# Side-chain changes in a minibinder against ribosome-binding factor A

This site on ribosome-binding factor A from Bacteroidota posed a problem of mixed chemistry. A binder had to cover β-strands where greasy side chains lay among small hydroxyl groups, while also meeting a helix that mixed hydrophobic residues with glutamates.

Target sequence: MSTIRQQRVAKEVQKELAEFFRMNAASIVGAVMVSVTTVRISADLKIAKVYISFFPAKDKKALLEKVKEAAKYIRGEIGKKLRHQLRYIPELHFYLDDTLDEAEKIEQLLKE

Starting binder, a helical protein of 64 residues: MSREQLRRIGRILVIMAEQAENPSDLKRLIKKMRAAAKYVEGDPDLQRFMERKLQYIERILEQQ

Computed backbone of the complex, before any changes:
């Protein structure tokens, strides 16, 4: 169970990342909607696990790699706003949220 | 599909809709929500949950 502090940091990181991708996703991944679905903060507040979904997109693993390659840039950009609220800006570790993909896979199997 | 999977799908679609500003993407998310709603037709509590989330996303689209 995460602490209240971890939850507050996660909320602020999610907010700033969502805004960042809304404004800047085209330069990183092209004309694809990028959604930040979950942020989980480590107990020491130094690492943010960021789960993202791409929609609509086929090669989501390739898009994730582009985001990972930009991770330090993204951290620097959101840090400009977050440094007024957080003593330390967490390192960003990006993961694919496959919730909708798994649901579609199950739906396809049920139709067979 | 389990009740928990369906609740997570509804929550994820809302999060995605809140971060979408393109009406085309919002319409696609509404279509996915309606498709998911087929799996809750025998469960009144889940049906209400999914319909409330669908209505919320539709309001976001109306504000575009």
């Amino acid at each position: 169970m995460s602490t209240i502090r971890q939850q507050r940091v996660a909320k602020e990181v999610q907010k700033e990342l969502a805004e960042f991708f809304r404004m800047n996703a085209a330069s990183i991944v092209g004309a694809v909607m990028v959604s930040v679905t979950t942020v989980r903060i480590s107990a020491d507040l130094k690492i943010a696990k960021v789960y993202i979904s791409f929609f609509p997109a086929k090669d989501k693993k390739a898009l994730l790699e582009k985001v990972k390659e930009a991770a330090k840039y993204i951290r620097g950009e959101i840090g400009k706003k977050l440094r007024h609220q957080l003593r330390y800006i967490p390192e960003l570790h990006f993961y694919l949220d496959d919730t909708l993909d798994e649901a579609e896979k199950i739906e396809q199997l049920l139709k067979e | 599909m389990s009740r928990e999977q369906l609740r997570r799908i509804g929550r994820i679609l809302v999060i995605m809709a809140e971060q979408a500003e393109n009406p085309s993407d919002l319409k696609r998310l509404i279509k996915k929500m309606r498709a998911a709603a087929k799996y809750v037709e025998g469960d009144p509590d889940l049906q209400r949950f999914m319909e409330r989330k669908l209505q919320y996303i539709e309001r976001i689209l109306e504000q575009q």

All structures and outcomes here came from computation, and no binding was measured.

At the start, the binder's first helix lay across the target's Ser35, Thr37, Thr99 and Leu100, and its second helix touched Met33 and Phe55. Each candidate was built on the best design so far, called the reference, and compared with it.

## M16F, R28Q and K32I

The candidate carrying M16F, R28Q and K32I ranked far higher than the starting design. In the binder's first helix, Met16 had rested on the target's Ser35, Ser53, Phe55 and Leu100. Phe16 kept these and added Met33, Val34 and Phe54, as might suit a broad ring lying on a sheet.

In the second helix, Arg28 and Lys32 had touched only the target's Phe55. Both replacements kept that contact, while Gln28 added a hydrogen bond to Glu107 and Ile32 reached Ala103, Glu104 and Glu107, linking the target's sheet and helix. The pose shifted, and the binder's Gln19 gave up a hydrogen bond to the backbone of the target's Val36. Wider packing probably drove the gain, though no single change could be credited. This candidate became the reference.

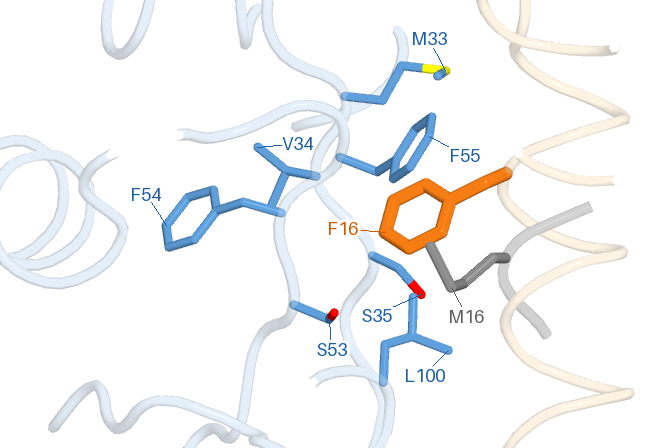
M16F, with the old side chain in gray, the new one in orange, and target residues including Met33, Phe55 and Leu100 in blue. In every panel, a dashed line is a polar contact in that particular model; the discussion ignores those that don't recur across predictions.

## R8H and I32Y

The predicted effect of R8H with I32Y was negative. In the first helix, Arg8 had only grazed the target's Thr99, whereas His8 packed against it and hydrogen-bonded to Asp97. Tyr32 still met the target's Ala103, Glu104 and Glu107 but lost Phe55, and the binder's Gln28 lost its hydrogen bond to Glu107. The long ring may have fitted between sheet and helix less well than isoleucine. Neither change was kept.

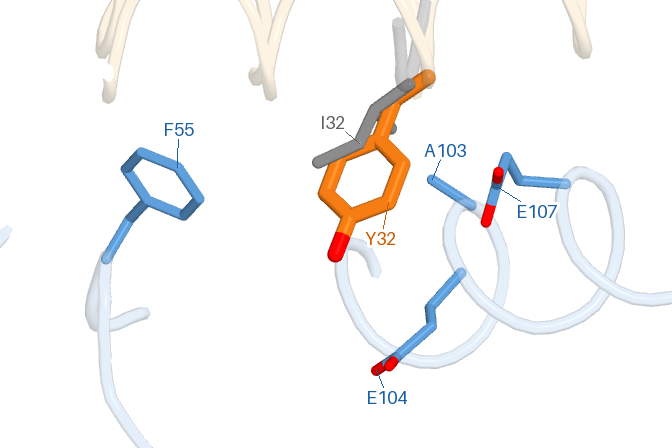
I32Y beside the target's Phe55, Ala103, Glu104 and Glu107.

## L29F, A35L and A36Y

Together, L29F, A35L and A36Y ranked much worse than the reference. All three enlarged side chains in the second helix, where Leu29 had packed on the target's Phe55, Ala35 had sat against Ile106 and Glu107, and Ala36 had skimmed Ala103. The candidate could not be placed reliably on the target, so its contacts were unknown. Crowding between the helices was a plausible cause, and the changes were dropped.

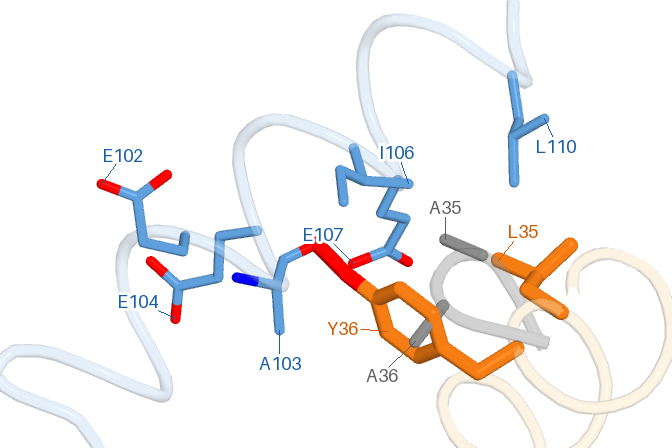
A35L and A36Y with the target's Ala103, Ile106, Glu107 and neighbors.

## I12L and L13F

I12L and L13F were expected to hurt binding badly. In the reference's first helix, Ile12 had covered the target's Thr37, Thr99 and Leu100, and Leu13 had also leaned on Leu100. No trustworthy complex emerged for the candidate. Both replacements were hydrophobic, which suggested a problem of shape or size, but this pair alone could not show which was responsible. The reference stood.

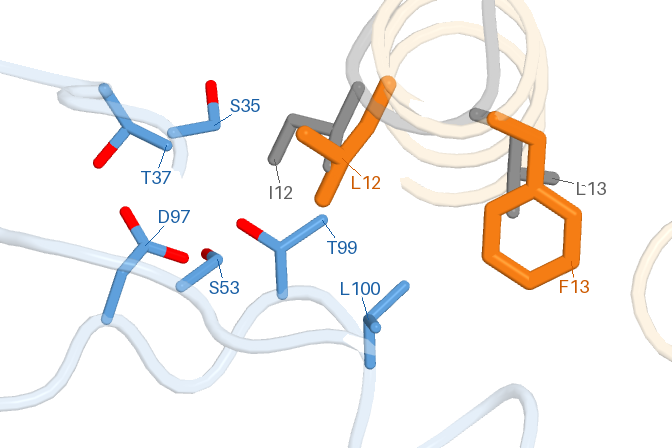
I12L and L13F near the target's Thr37, Thr99 and Leu100.

## V14A and K38R

With V14A and K38R, the design ranked better. Position 14, in the first helix, had no lasting contact with the target as either valine or alanine. In the second helix, Arg38 lay on the target's Leu110 just as Lys38 had. The contacts did not explain the gain, although alanine's stronger preference for helices may have contributed. Both changes passed into the new reference.

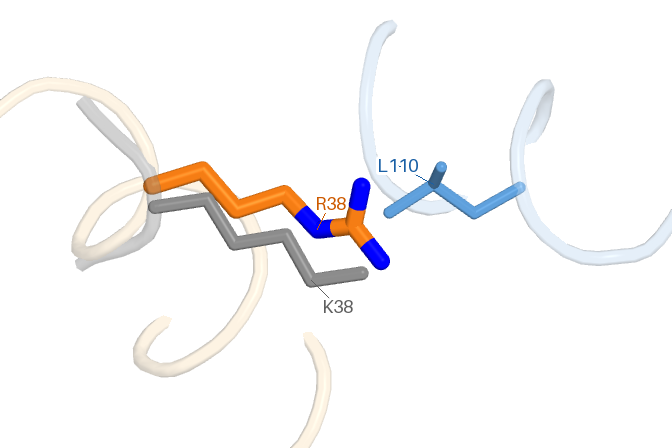
K38R next to the target's Leu110.

## I15A, Q28F and I32L

The combination of I15A, Q28F and I32L ranked far lower. Position 15, in the first helix, only brushed the target's Ser35 before and after. Phe28 retained the target's Phe55 but could not make glutamine's hydrogen bond to Glu107. Leu32 stayed on the target helix and, like tyrosine earlier, lost Phe55, hinting that isoleucine's branching mattered for reaching both surfaces. The binder's Asp25 also came away from the target's Met33. None of the changes was retained.

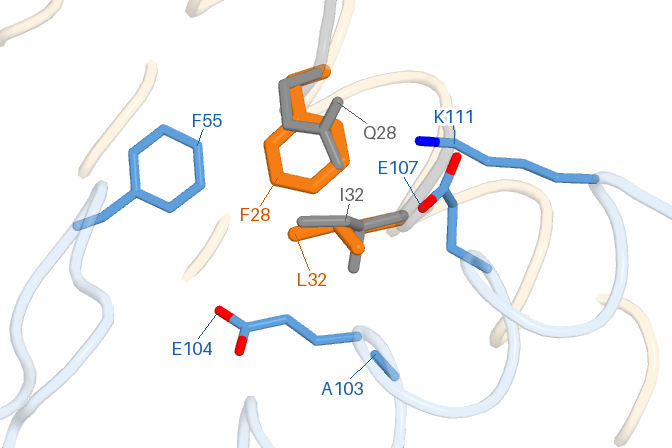
I32L and Q28F with target residues including Phe55, Ala103 and Glu107.

## R8K and I32G

R8K with I32G had a strongly negative predicted effect. Arg8 in this reference formed a salt bridge with the target's Asp97 and a hydrogen bond to Thr99, and Lys8 preserved both. Gly32 gave up isoleucine's packing on the target's Phe55, Ala103, Glu104 and Glu107, leaving only faint contact with Ile106 and Leu110. The binder's Leu13 and Phe16 also lost the target's Leu100. Glycine, which has no side chain and destabilizes helices, was the likelier cause. The pair was discarded.

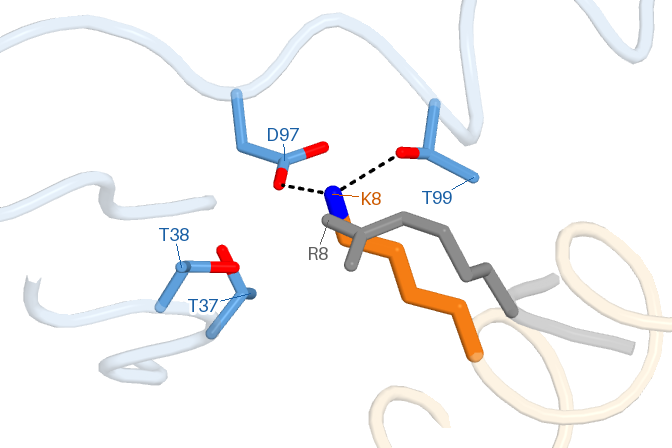
R8K beside the target's Thr37, Thr38, Asp97 and Thr99.

## A35H and Y39F

Introducing A35H and Y39F into the second helix gave a candidate that ranked much lower. Ala35 had fitted against the target's Ile106 and Glu107, whereas His35 touched Glu107 and Leu110 and left Ile106. Phe39 packed on Ile106 as tyrosine had, but the binder's Arg38 lost the target's Leu110. Taken with the earlier A35L candidate, this suggested little spare room at position 35, though removal of the tyrosine hydroxyl could also have mattered. The reference was unchanged.

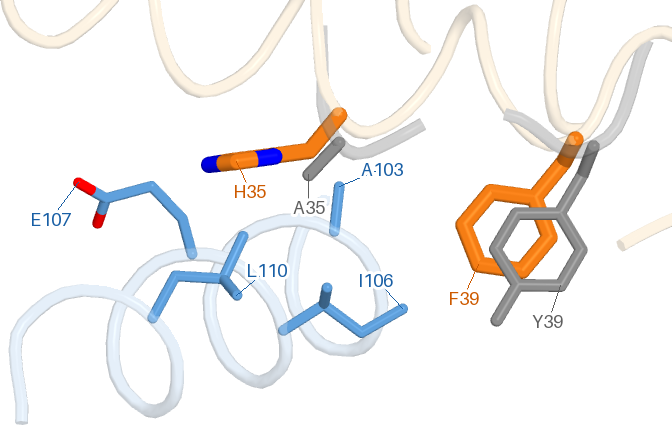
A35H and Y39F against the target's Ala103, Ile106, Glu107 and Leu110.

## F16P, A20E and K31N

F16P, A20E and K31N were expected to hurt considerably. Phe16 had spanned the target's strands and Leu100, Ala20 in the loop after the first helix had touched Met33, and Lys31 in the second helix had lain along Glu107. The modelled binding position was too uncertain to read new contacts from. Proline removed the ring and probably disrupted the helix, while glutamate brought charge to a spot that had faced a greasy methionine. All three were set aside.

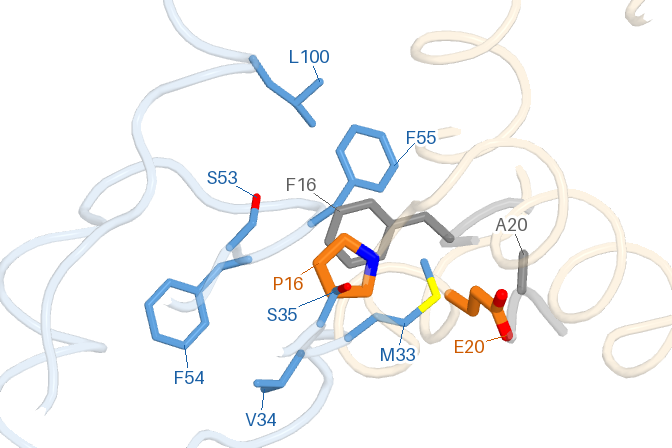
F16P and A20E, laid onto the reference's pose, with target residues including Met33, Phe55 and Leu100.

## L13F and I32L

A candidate pairing L13F with I32L ranked far worse. Leu13 had packed on the target's Leu100, and Ile32 had joined Phe55 to the target helix. No dependable pose was found after the changes. Each had already appeared in a poorly ranked candidate, so either an oversized ring at 13 or altered branching at 32 could have been responsible. Neither was adopted.

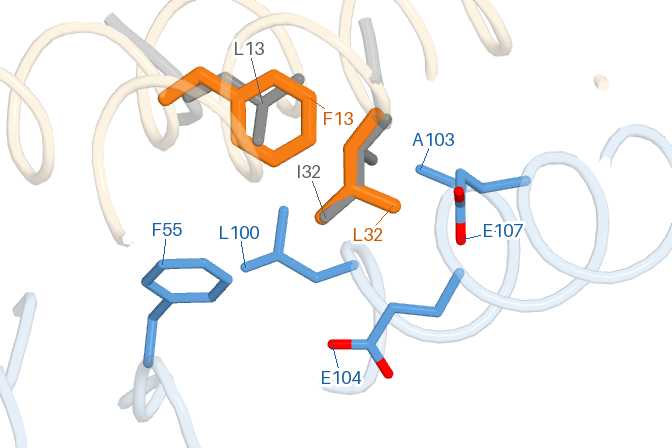
I32L and L13F with the target's Phe55, Leu100, Ala103, Glu104 and Glu107.

## I12L and K31R

The predicted effect of I12L with K31R was positive. Leu12 covered the target's Thr37, Thr99 and Leu100 just as isoleucine had. Arg31 kept lysine's packing on the target's Glu107 and added a salt bridge to it, although it also came near the like charge of Lys111.

The new ion pair was a plausible source of the gain, which came despite the loss of the binder's Arg8 salt bridge to the target's Asp97 and its Gln28 hydrogen bond to Glu107. Leucine was evidently tolerated at 12, pointing to L13F as the problem in their earlier pairing. This candidate took over as the reference.

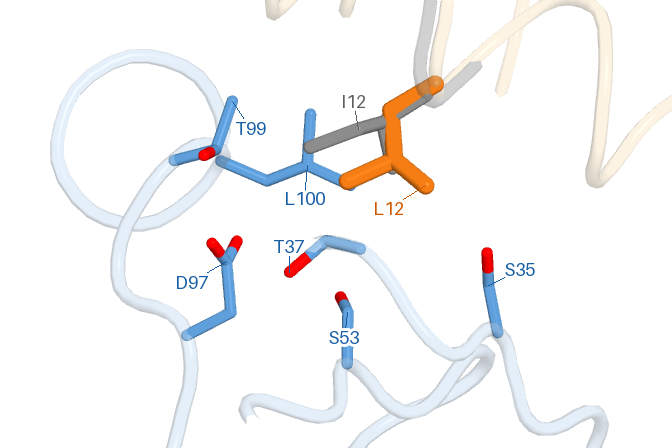
I12L among target residues including Thr37, Thr99 and Leu100.

## F16I, A20F and D25Y

F16I, A20F and D25Y sent the design much lower in the ranking. Phe16 had covered the target's strands, Ala20 had touched Met33, and Asp25 in the second helix had met both Met33 and Phe55. The candidate had no convincing placement. Isoleucine probably could not replace the flat ring, and the new aromatic residues may have crowded the target's Met33. The changes went no further.

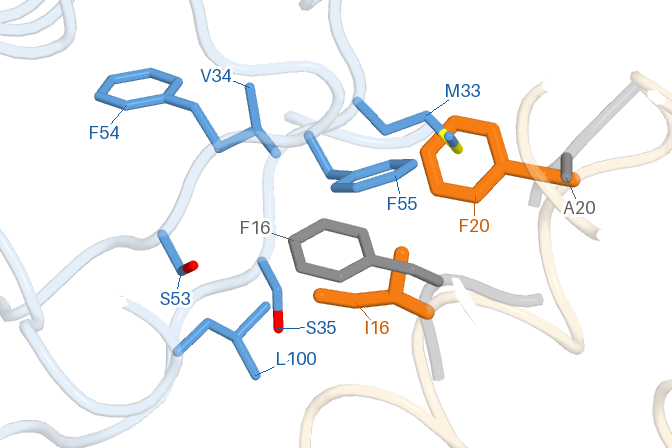
F16I and A20F, superimposed on the reference's pose, with target residues including Met33, Ser53 and Phe55.

## A20Y and L29M

The pair A20Y and L29M was expected to hurt a great deal. Ala20 and Leu29 had rested on the target's Met33 and Phe55, respectively, and how their replacements would sit remained unresolved. Tyrosine may have been too bulky for the loop position, while flexible methionine may have packed less firmly than leucine. The reference held.

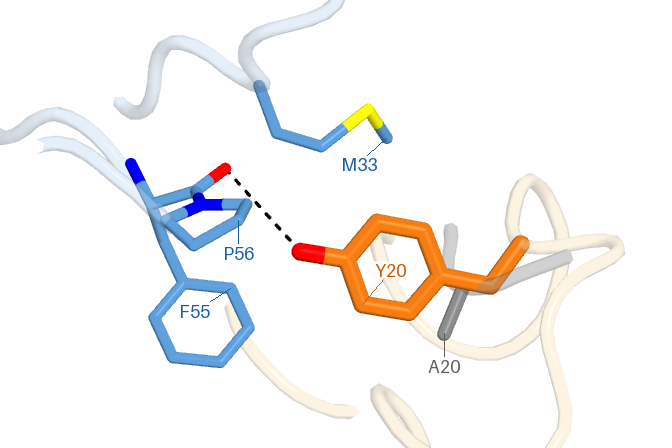
A20Y near the target's Met33, Phe55 and Pro56.

## A20Q and Q28N

With A20Q and Q28N, the candidate ranked far worse. Ala20 had contacted the target's Met33 and Gln28 its Phe55, but the new complex was too uncertain to interpret. Asparagine shortened the reach of position 28 and suits helices less well. Charged, aromatic and neutral polar replacements at 20 had all accompanied large losses, suggesting a need for a small residue, although none was tried alone. Both changes were dropped.

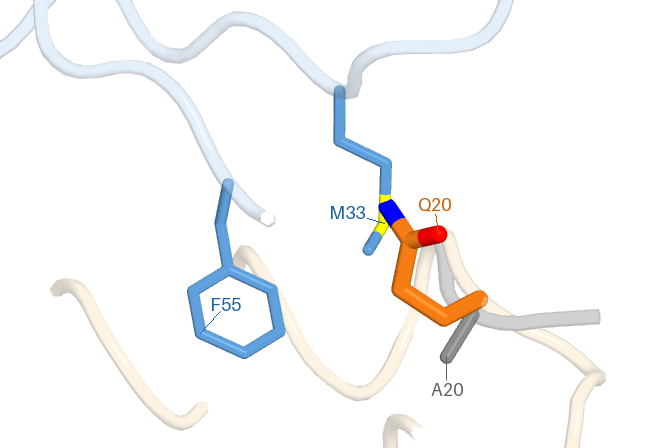
A20Q, placed on the reference's pose, beside the target's Met33 and Phe55.

## I9M and D45E

I9M with D45E ranked lower than the reference. In the first helix, Met9 packed on the target's Thr99 and Leu100 as Ile9 had, and position 45 in the third helix made no persistent contact either way. The binder's Tyr39 even gained a hydrogen bond to the target's Glu102. The contacts left the decline unexplained, and the pair was not carried forward.

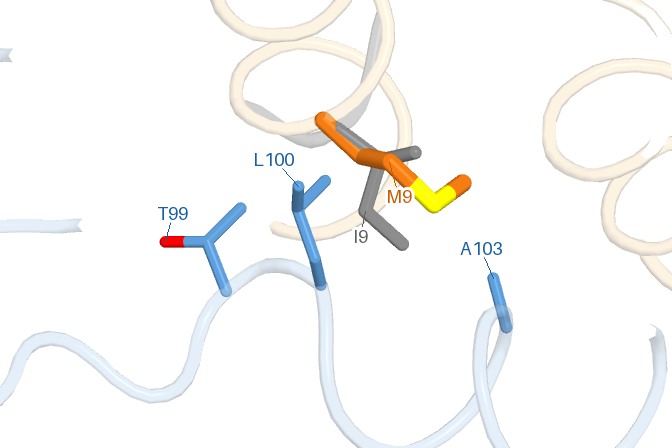
I9M with the target's Thr99, Leu100 and Ala103.

## I15L and R38L

The predicted effect of I15L and R38L was roughly neutral. Leu15, like isoleucine, scarcely reached the target's Ser35. Leu38 only grazed the target's Leu110, on which the longer arginine had packed. Both positions appeared peripheral enough to accept leucine without benefit, and the reference stayed in place.

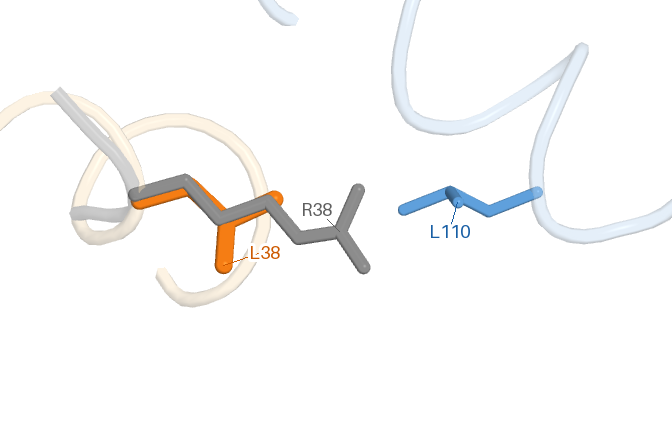
R38L beside the target's Leu110.

## The final design

The best design carried I12L, V14A, M16F, R28Q, K31R, K32I and K38R. It ranked far higher than the start, and its interface was predicted with confidence.

Final sequence: MSREQLRRIGRLLAIFAEQAENPSDLKQLIRIMRAAARYVEGDPDLQRFMERKLQYIERILEQQ

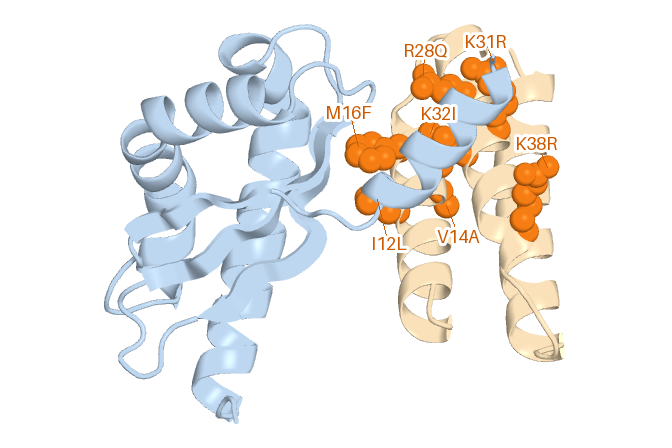
The final complex, with the target in pale blue, the binder in pale orange, and side chains that differ from the start as orange spheres.

## What the predictions favored at this site

The predictions favored two hydrophobic anchors on the binder: Phe16 across the target's strands and Leu100, and Ile32 between Phe55 and the target helix. Around the target's Leu100 they favored aliphatic residues, with isoleucine at binder position 9, leucine or isoleucine at 12, and leucine at 13. The binder's Gln28 and Leu29 helped cover the target's Phe55, and Arg31 supplied a positive charge for Glu107.

Small residues appeared preferable at binder positions 20 and 35, facing the target's Met33 and Ile106. Since changes came in groups, these preferences were inferences. The predictions argued against enlarging those alanines, putting phenylalanine at 13, placing proline or glycine in the contacting helices, and replacing either anchor, even with another hydrophobic residue.